# Designing a nanobody against SpoVG

The target is septation protein SpoVG from unclassified Elusimicrobiota, possibly a single domain of it.

Target sequence: MEITEVRITPRPEEKLKAYVDITLDSCFVVHNIRIVKLEKGLRVFMPARKKEDGTYKEIAHPITSDFRKRLEEKILAAYETKSKEIA

Starting nanobody, numbered sequentially along the chain: DVQLVESGGGVVQPGGSLRLSCVASGYTDYILGMGWYRQAPGKEREKVAHINYDGDTNYADSAKGRFTISRDESKNTVYLQMNSLRPEDTAAYYCRADEGFGNPDYWGQGTLVTVSS

Structure prediction before any mutation:
Amino acid sequence: MEITEVRITPRPEEKLKAYVDITLDSCFVVHNIRIVKLEKGLRVFMPARKKEDGTYKEIAHPITSDFRKRLEEKILAAYETKSKEIA
Amino acid sequence: DVQLVESGGGVVQPGGSLRLSCVASGYTDYILGMGWYRQAPGKEREKVAHINYDGDTNYADSAKGRFTISRDESKNTVYLQMNSLRPEDTAAYYCRADEGFGNPDYWGQGTLVTVSS
Repeated sequence: MEITEVRITPRPEEKLKAYVDITLDSCFVVHNIRIVKLEKGLRVFMPARKKEDGTYKEIAHPITSDFRKRLEEKILAAYETKSKEIA
Repeated sequence: DVQLVESGGGVVQPGGSLRLSCVASGYTDYILGMGWYRQAPGKEREKVAHINYDGDTNYADSAKGRFTISRDESKNTVYLQMNSLRPEDTAAYYCRADEGFGNPDYWGQGTLVTVSS
């Protein structure tokens, strides 16, 4: 499974840094991925819905650690490139 | 794996206050949120308060206005400040962490809170 496109939409907020869309195998898109700045650095969070009890439930996510790592690396590299373009 | 350790329970009089702490350790990078649940003898475990990675909070009706959840990200610690305690707040209080990536939730071993005169 190939990540064929990463689209970064930056946000001018202290914690929420960007929304992310990814395209898989040129045929499937995942919207509403978030890049968030936490005290320990940037983290990538999958799209989630808020349940009635207030907890988040991911609606799409990697199921293997190797793909999760590759996805995160690609997203954060694209974010760095986007940040340089608009700086 | 994530390990959760609660502390701060004890015996207090009605109207008193306690502050519970929950320290998360291990692989904590994918925690979506953390919260507090409680179970009184003979009752089902119930949510008390929850805080998500983005700071969004949610409280059970019985806790609103009296309890405050907060987080120290640098220490991977979540707190429950419990004020105006009542005898019906007597329970074992459990910390829970929701991990993303489709992983199961993690629970602490609990800390006992007793509110009696």

Every structure and binding outcome here is a computed prediction, not an experimental measurement.

## Gly55→Asp

Q: What does Gly55→Asp do in the binder's CDR2 loop?

A: Predicted binding is essentially unchanged. Glycine makes no lasting contact, while aspartate forms a salt bridge with target Lys15. Exposed ion pairs often yield little because water already solvates both charges. The starting design remains the parent sequence.

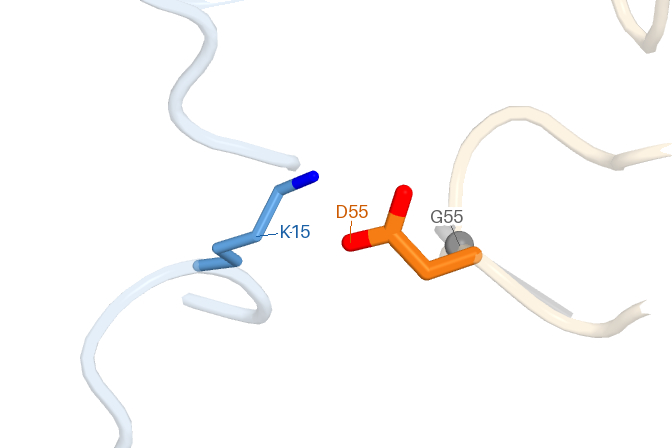
Gly55→Asp near target Lys15, with the old residue gray, the new one orange and target residues blue. Each close-up shows one of several predicted models, with close polar atoms joined by dashes; a bond that most other predictions lack is treated as absent in the text.

## Asp98→His + Gly102→Ala

Q: How does CDR3 respond to Asp98→His + Gly102→Ala?

A: The pair is expected to reduce affinity and is dropped. His98 rests against target Thr55, which aspartate only grazes, but binder residues 101 and 102 both lose their backbone hydrogen bonds to target Glu58. The loop may need glycine's flexibility, although neither mutation is tested alone.

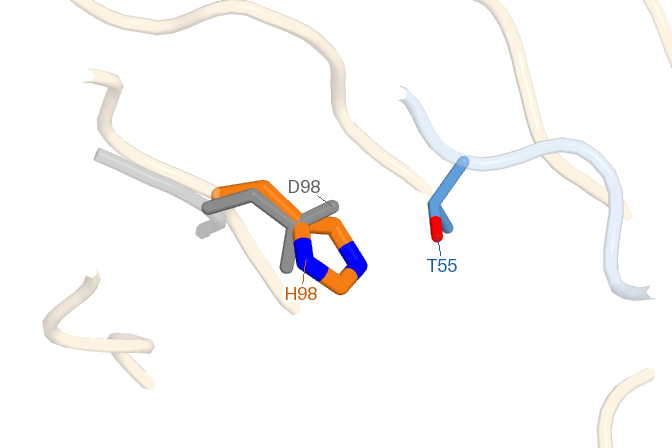
Asp98→His beside target Thr55.

## Gly55→Asp + Gly100→Ala

Q: What if Gly55→Asp comes with Gly100→Ala in CDR3?

A: Predicted binding is improved, and this variant becomes the parent sequence. Asp55 again pairs with target Lys15, but since it is neutral alone, the gain appears to depend on Ala100. Like glycine, alanine only brushes target Glu58. However, binder Tyr30 in CDR1 now lies against target Arg43 and Val44 and hydrogen-bonds to the Val44 backbone. The added methyl may restrict CDR3 and indirectly settle its neighbor.

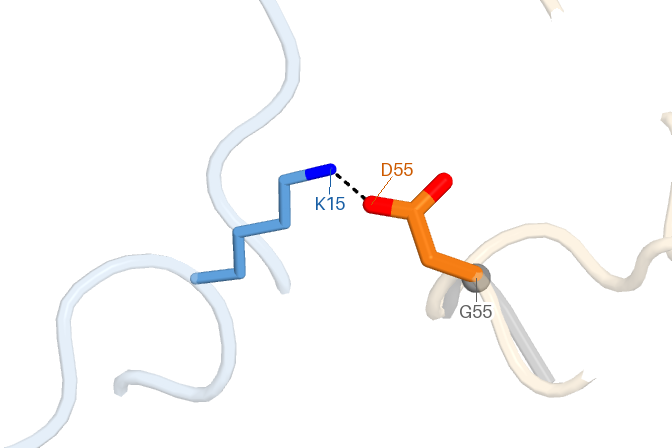
Gly55→Asp beside target Lys15.

## Ala100→Phe

Q: How does the much larger side chain of Ala100→Phe fare?

A: It ranks far lower, so alanine stays. The ring reaches target Arg68, but binder Tyr30 loses its contacts with target Arg43 and Val44, including the hydrogen bond. A bulky group here seems to displace a more useful interaction.

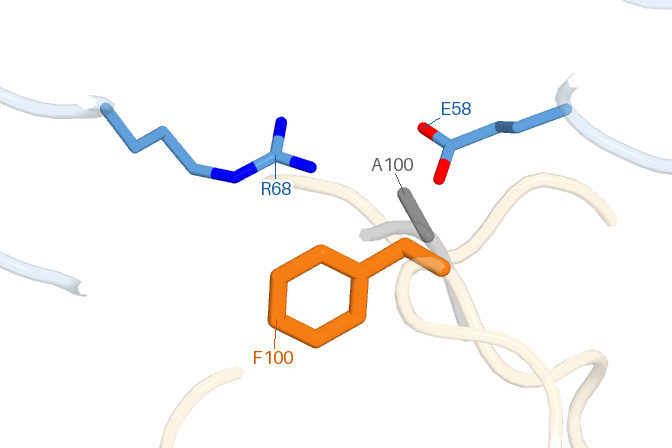
Ala100→Phe with target Glu58 and Arg68.

## Asp55→Lys

Q: What follows from reversing a CDR2 charge with Asp55→Lys?

A: A large reduction in affinity is expected, and Asp55 stays. The salt bridge with target Lys15 gives way to two positive charges close together. Since glycine does about as well as aspartate, repulsion is a likelier cause than the missing bridge.

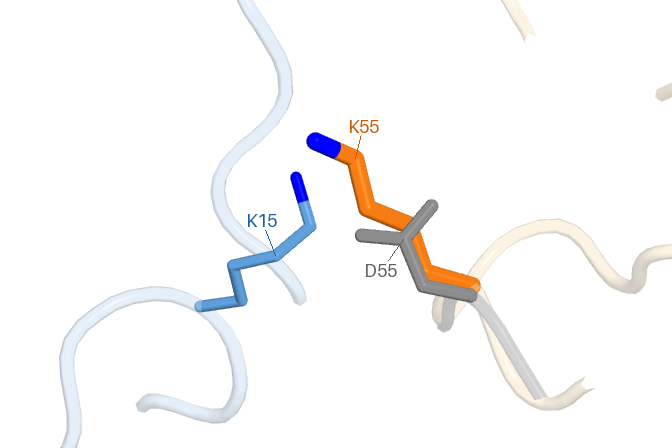
Asp55→Lys next to target Lys15.

## Asp56→Pro

Q: What happens one residue along CDR2, with Asp56→Pro?

A: Predicted binding is sharply reduced, and the mutation is discarded. Asp56 forms a salt bridge with target Lys50, whereas the proline variant cannot be placed reliably on the target. Proline removes the charge and constrains the backbone, and either could be responsible.

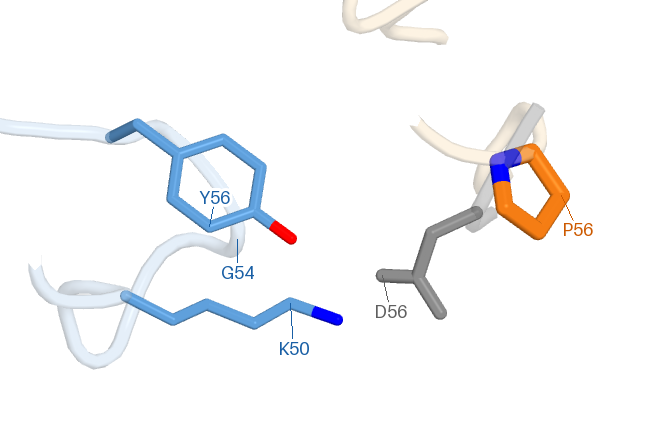
Asp56→Pro with target Lys50, Gly54 and Tyr56.

## Asp105→Ser

Q: Does Asp105→Ser, near the end of CDR3, make a difference?

A: It is expected to enhance affinity and joins the parent sequence. Neither residue touches the target consistently, so contacts do not explain the gain. Removing the charge might alter the loop's preferred shape.

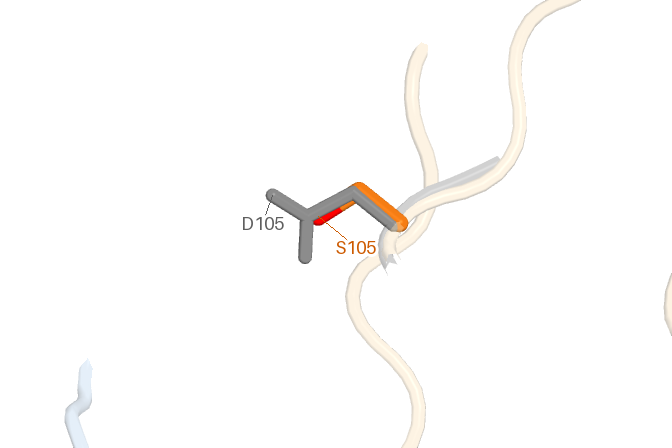
Asp105→Ser, with no target residue near enough to draw.

## Tyr27→Glu + Tyr53→Trp

Q: What comes of Tyr27→Glu in CDR1 with Tyr53→Trp in CDR2?

A: This variant ranks lower and is set aside. Position 27 makes no persistent contact either way. Trp53 still covers target Val36, Phe45 and Tyr56, but it leans on target Arg34 without tyrosine's hydrogen bond, and binder Asp54 loses its salt bridge to that arginine. The larger ring may disturb these polar contacts, though Glu27 could also contribute.

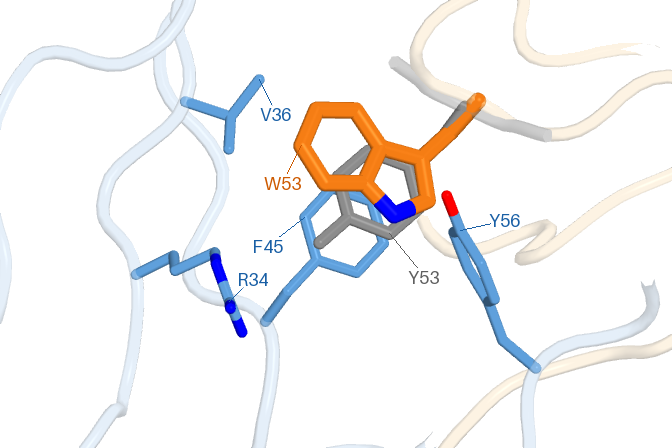
Tyr53→Trp among target Arg34, Val36, Phe45 and Tyr56.

## Tyr53→Arg + Gly102→Asp

Q: What about introducing charges with Tyr53→Arg + Gly102→Asp?

A: The pair is expected to hurt greatly and is rejected. No trustworthy complex emerges, so any explanation rests on the parent sequence. Arg53 would replace a ring on a hydrophobic patch and bring positive charge near target Arg34. Asp102 would put negative charge where glycine's backbone bonds to target Glu58. Either could be damaging.

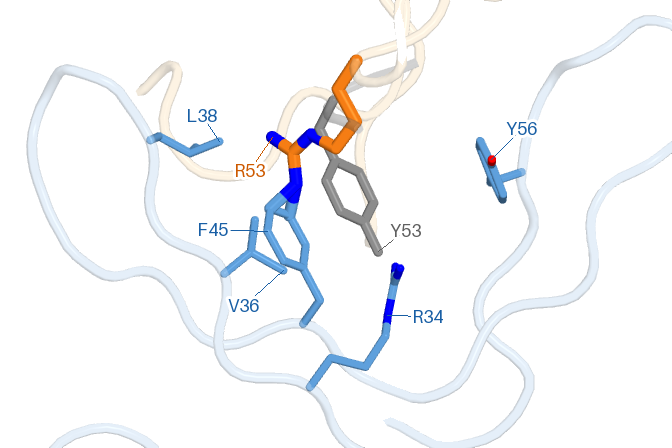
Tyr53→Arg with target Arg34, Val36, Leu38, Phe45 and Tyr56.

## Asp55→Gly

Q: What is the effect of restoring glycine with Asp55→Gly?

A: The variant ranks about level, and the parent sequence keeps Asp55. The salt bridge to target Lys15 disappears at no evident cost. This supports the inference that Ala100 supplies the earlier gain.

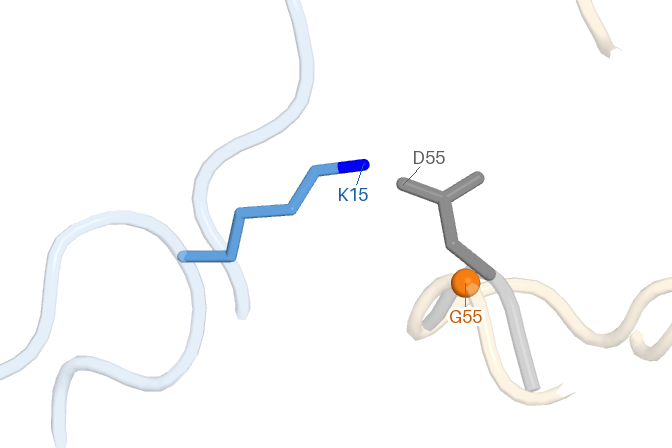
Asp55→Gly near target Lys15.

## Tyr30→His + Leu32→Phe

Q: How does CDR1 take Tyr30→His + Leu32→Phe?

A: Predicted binding is greatly reduced, and neither mutation is kept. Tyr30 lies against target Arg43, Val44, Phe45 and Glu72, hydrogen-bonding to Glu72 and the Val44 backbone. The shorter histidine trades all this for contact and a hydrogen bond with target Arg68. Phe32 keeps leucine's contacts with target Phe45 and Glu58 and adds Ala48 and Tyr56. Losing the tyrosine plausibly dominates, but crowding by Phe32 is also possible.

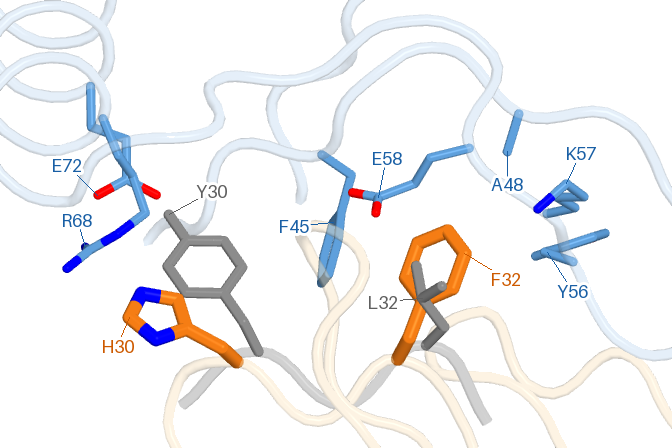
Tyr30→His + Leu32→Phe with target residues including Phe45, Tyr56, Glu58, Arg68 and Glu72.

## Tyr27→Asp + Gly102→Tyr

Q: Where does Tyr27→Asp + Gly102→Tyr leave the design?

A: It ranks lower, leaving the parent sequence in place. Position 27 again has no stable target partner. Tyr102 meets target His61 but gives up glycine's backbone hydrogen bond to target Glu58. That echoes Ala102 and suggests the loop shape suits glycine, although Asp27 may share the cost.

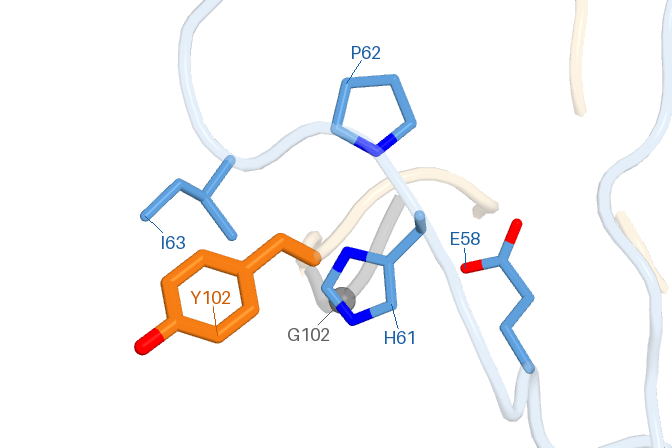
Gly102→Tyr with target Glu58, His61, Pro62 and Ile63.

## Leu32→Tyr + Phe101→Tyr

Q: What do two new tyrosines, Leu32→Tyr + Phe101→Tyr, bring?

A: They are expected to reduce affinity severely and are dropped. In the parent sequence, Leu32 touches target Phe45 and Glu58, while Phe101 nestles against target Met46, Pro62 and Arg68. The variant's binding geometry is too uncertain to read. Extra bulk or buried hydroxyls might not fit these sites.

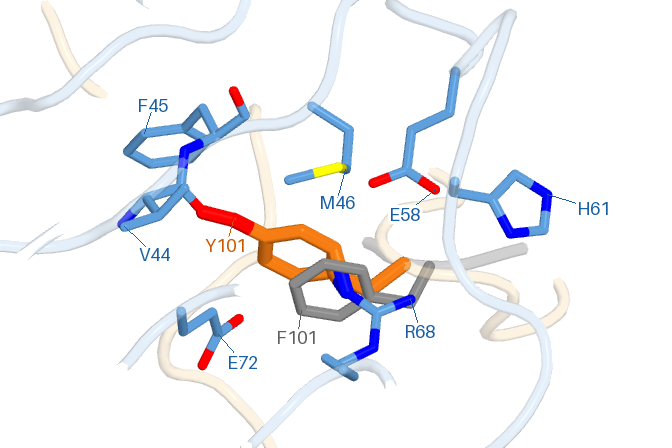
Phe101→Tyr with target residues including Met46, Glu58, Arg68 and Glu72.

## His50→Asn + Thr57→Ile

Q: How does His50→Asn + Thr57→Ile play out in CDR2?

A: The pair is expected to help and enters the parent sequence. His50 rests on target Thr55, whereas the smaller Asn50 hydrogen-bonds to the backbone of target Gly54. Binder Asn58 gains hydrogen bonds to that backbone and target Lys50, and the backbone of binder Tyr53 gains one to target Lys15. Position 57 stays out of regular contact, though isoleucine could stabilize the local strand. CDR2 appears better seated, but the credit cannot be divided.

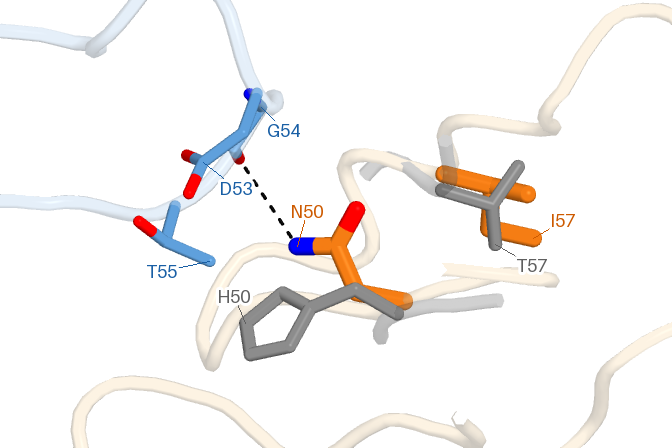
His50→Asn + Thr57→Ile near target Asp53, Gly54 and Thr55.

## Asp54→Gln + Phe101→Tyr

Q: What results from Asp54→Gln in CDR2 with Phe101→Tyr in CDR3?

A: The variant ranks much lower and is not retained. Asp54 forms a salt bridge with target Arg34 and hydrogen-bonds to target Tyr56, while neutral glutamine merely skims target Leu16 and Arg34. Tyr101 preserves phenylalanine's contacts and adds hydrogen bonds to target Glu72 and the Val44 backbone. These are also partners of binder Tyr30, which no longer rests against Glu72. The missing aspartate, competition between the tyrosines, or both could explain the drop.

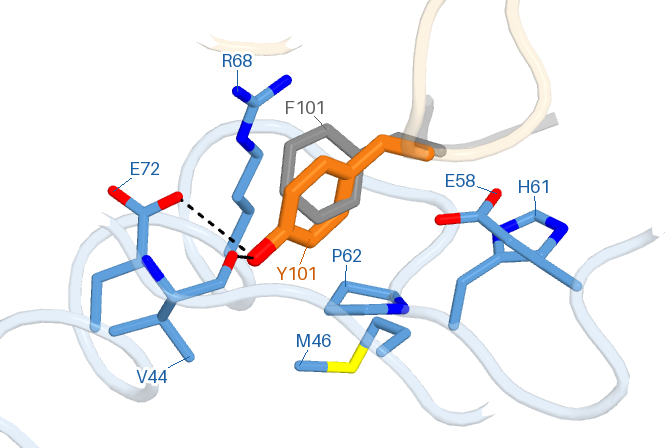
Phe101→Tyr with target residues including Val44, Met46, Pro62, Arg68 and Glu72.

## Tyr30→Trp

Q: What does a larger ring do in CDR1, with Tyr30→Trp?

A: Predicted binding is reduced, so tyrosine stays. Tryptophan still touches target Arg43, Val44 and Glu72, but loses Phe45 and the hydrogen bonds to Val44 and Glu72. Binder Asp29 also loses its backbone bond to Arg43. This lone mutation suggests that the site needs tyrosine's shape and hydroxyl, beyond simple aromatic surface.

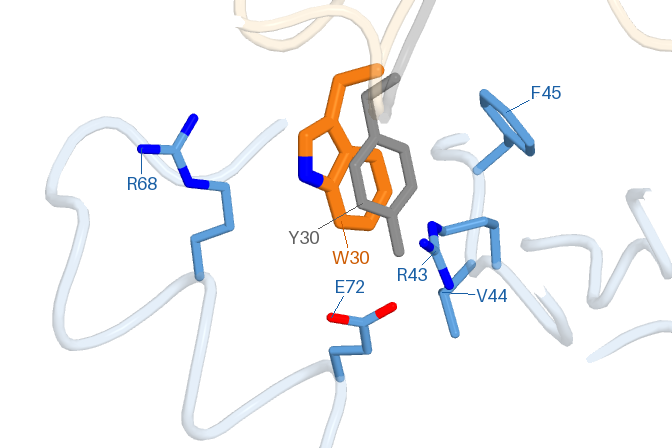
Tyr30→Trp among target Arg43, Val44, Phe45, Arg68 and Glu72.

## Asp29→Asn + Tyr53→Asn

Q: How do two amides, Asp29→Asn + Tyr53→Asn, compare with the parent sequence?

A: A steep fall in affinity is expected, and both are discarded. In CDR1, Asn29 keeps the backbone bond to target Arg43 but lacks aspartate's salt bridges to target Lys40 and Arg43. Asn53 touches only target Phe45, giving up Val36, Tyr56 and the hydrogen bonds to Arg34 and Lys15. Both charge pairing and hydrophobic cover are lost, and either may matter.

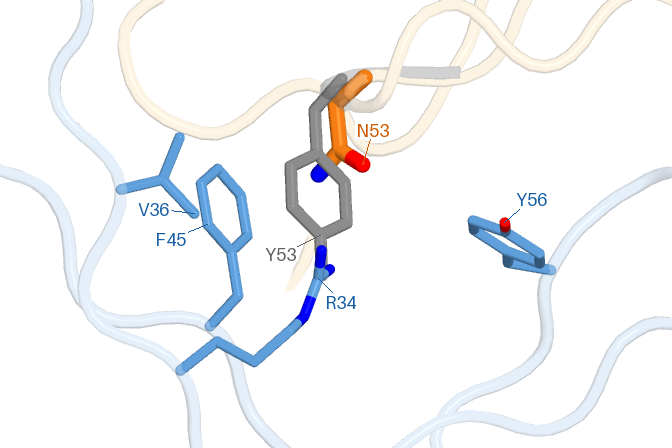
Tyr53→Asn with target Arg34, Val36, Phe45 and Tyr56.

## Tyr53→Arg + Phe101→Leu

Q: What is the outcome of Tyr53→Arg + Phe101→Leu?

A: Predicted binding is strongly reduced, and the parent sequence stands. As with the earlier Arg53 variant, no dependable placement is found, which casts suspicion on arginine near target Arg34. Leucine might also fill the site by target Met46, Pro62 and Arg68 less well than phenylalanine.

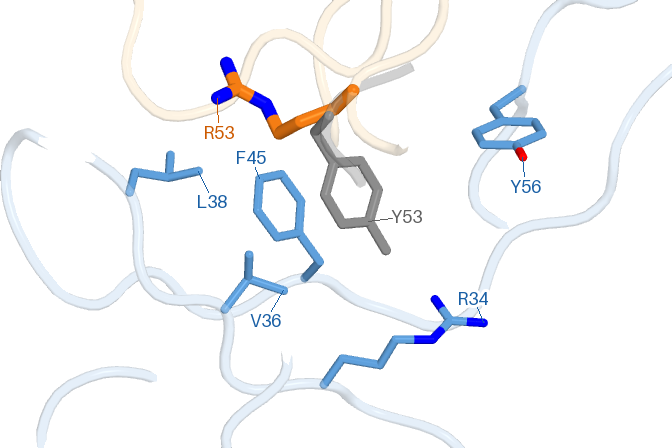
Tyr53→Arg beside target Arg34, Val36, Leu38, Phe45 and Tyr56.

## The final design and what the predictions favor

The best design carries His50→Asn + Gly55→Asp + Thr57→Ile + Gly100→Ala + Asp105→Ser. It ranks far higher than the start, and its interface is modelled with confidence.

Final sequence: DVQLVESGGGVVQPGGSLRLSCVASGYTDYILGMGWYRQAPGKEREKVANINYDDDINYADSAKGRFTISRDESKNTVYLQMNSLRPEDTAAYYCRADEAFGNPSYWGQGTLVTVSS

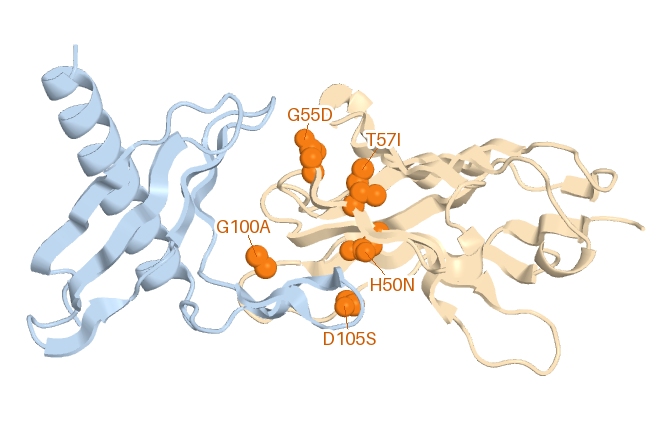
The final complex, with the target pale blue, the binder pale orange and side chains that differ from the start as orange spheres.

The predictions favor keeping the binder's aromatic core. Tyr30 combines ring contacts with hydrogen bonds to target Val44 and Glu72, and it outperforms tryptophan. Tyr53 covers target Val36, Phe45 and Tyr56 while bonding to Arg34. Leu32 meets target Phe45, and Phe101 meets target Met46, Pro62 and Arg68. Support for positions 32, 53 and 101 comes only from paired mutations.

Around this core, the target's basic residues appear to suit acidic partners: binder Asp29 for Lys40 and Arg43, Asp54 for Arg34, and Asp56 for Lys50. Binder position 55 accepts aspartate or glycine. Asn50, together with Ile57, is favored where CDR2 meets the backbone of target Gly54. In CDR3, the favored residues are a small Ala100, a Gly102 that preserves backbone bonding to target Glu58, and Ser105 outside the interface.

The predictions argue against lysine at binder position 55, proline at 56, a large ring at 100 and probably arginine at 53. Above all, they disfavor gaining side-chain contact at the expense of existing hydrogen bonds.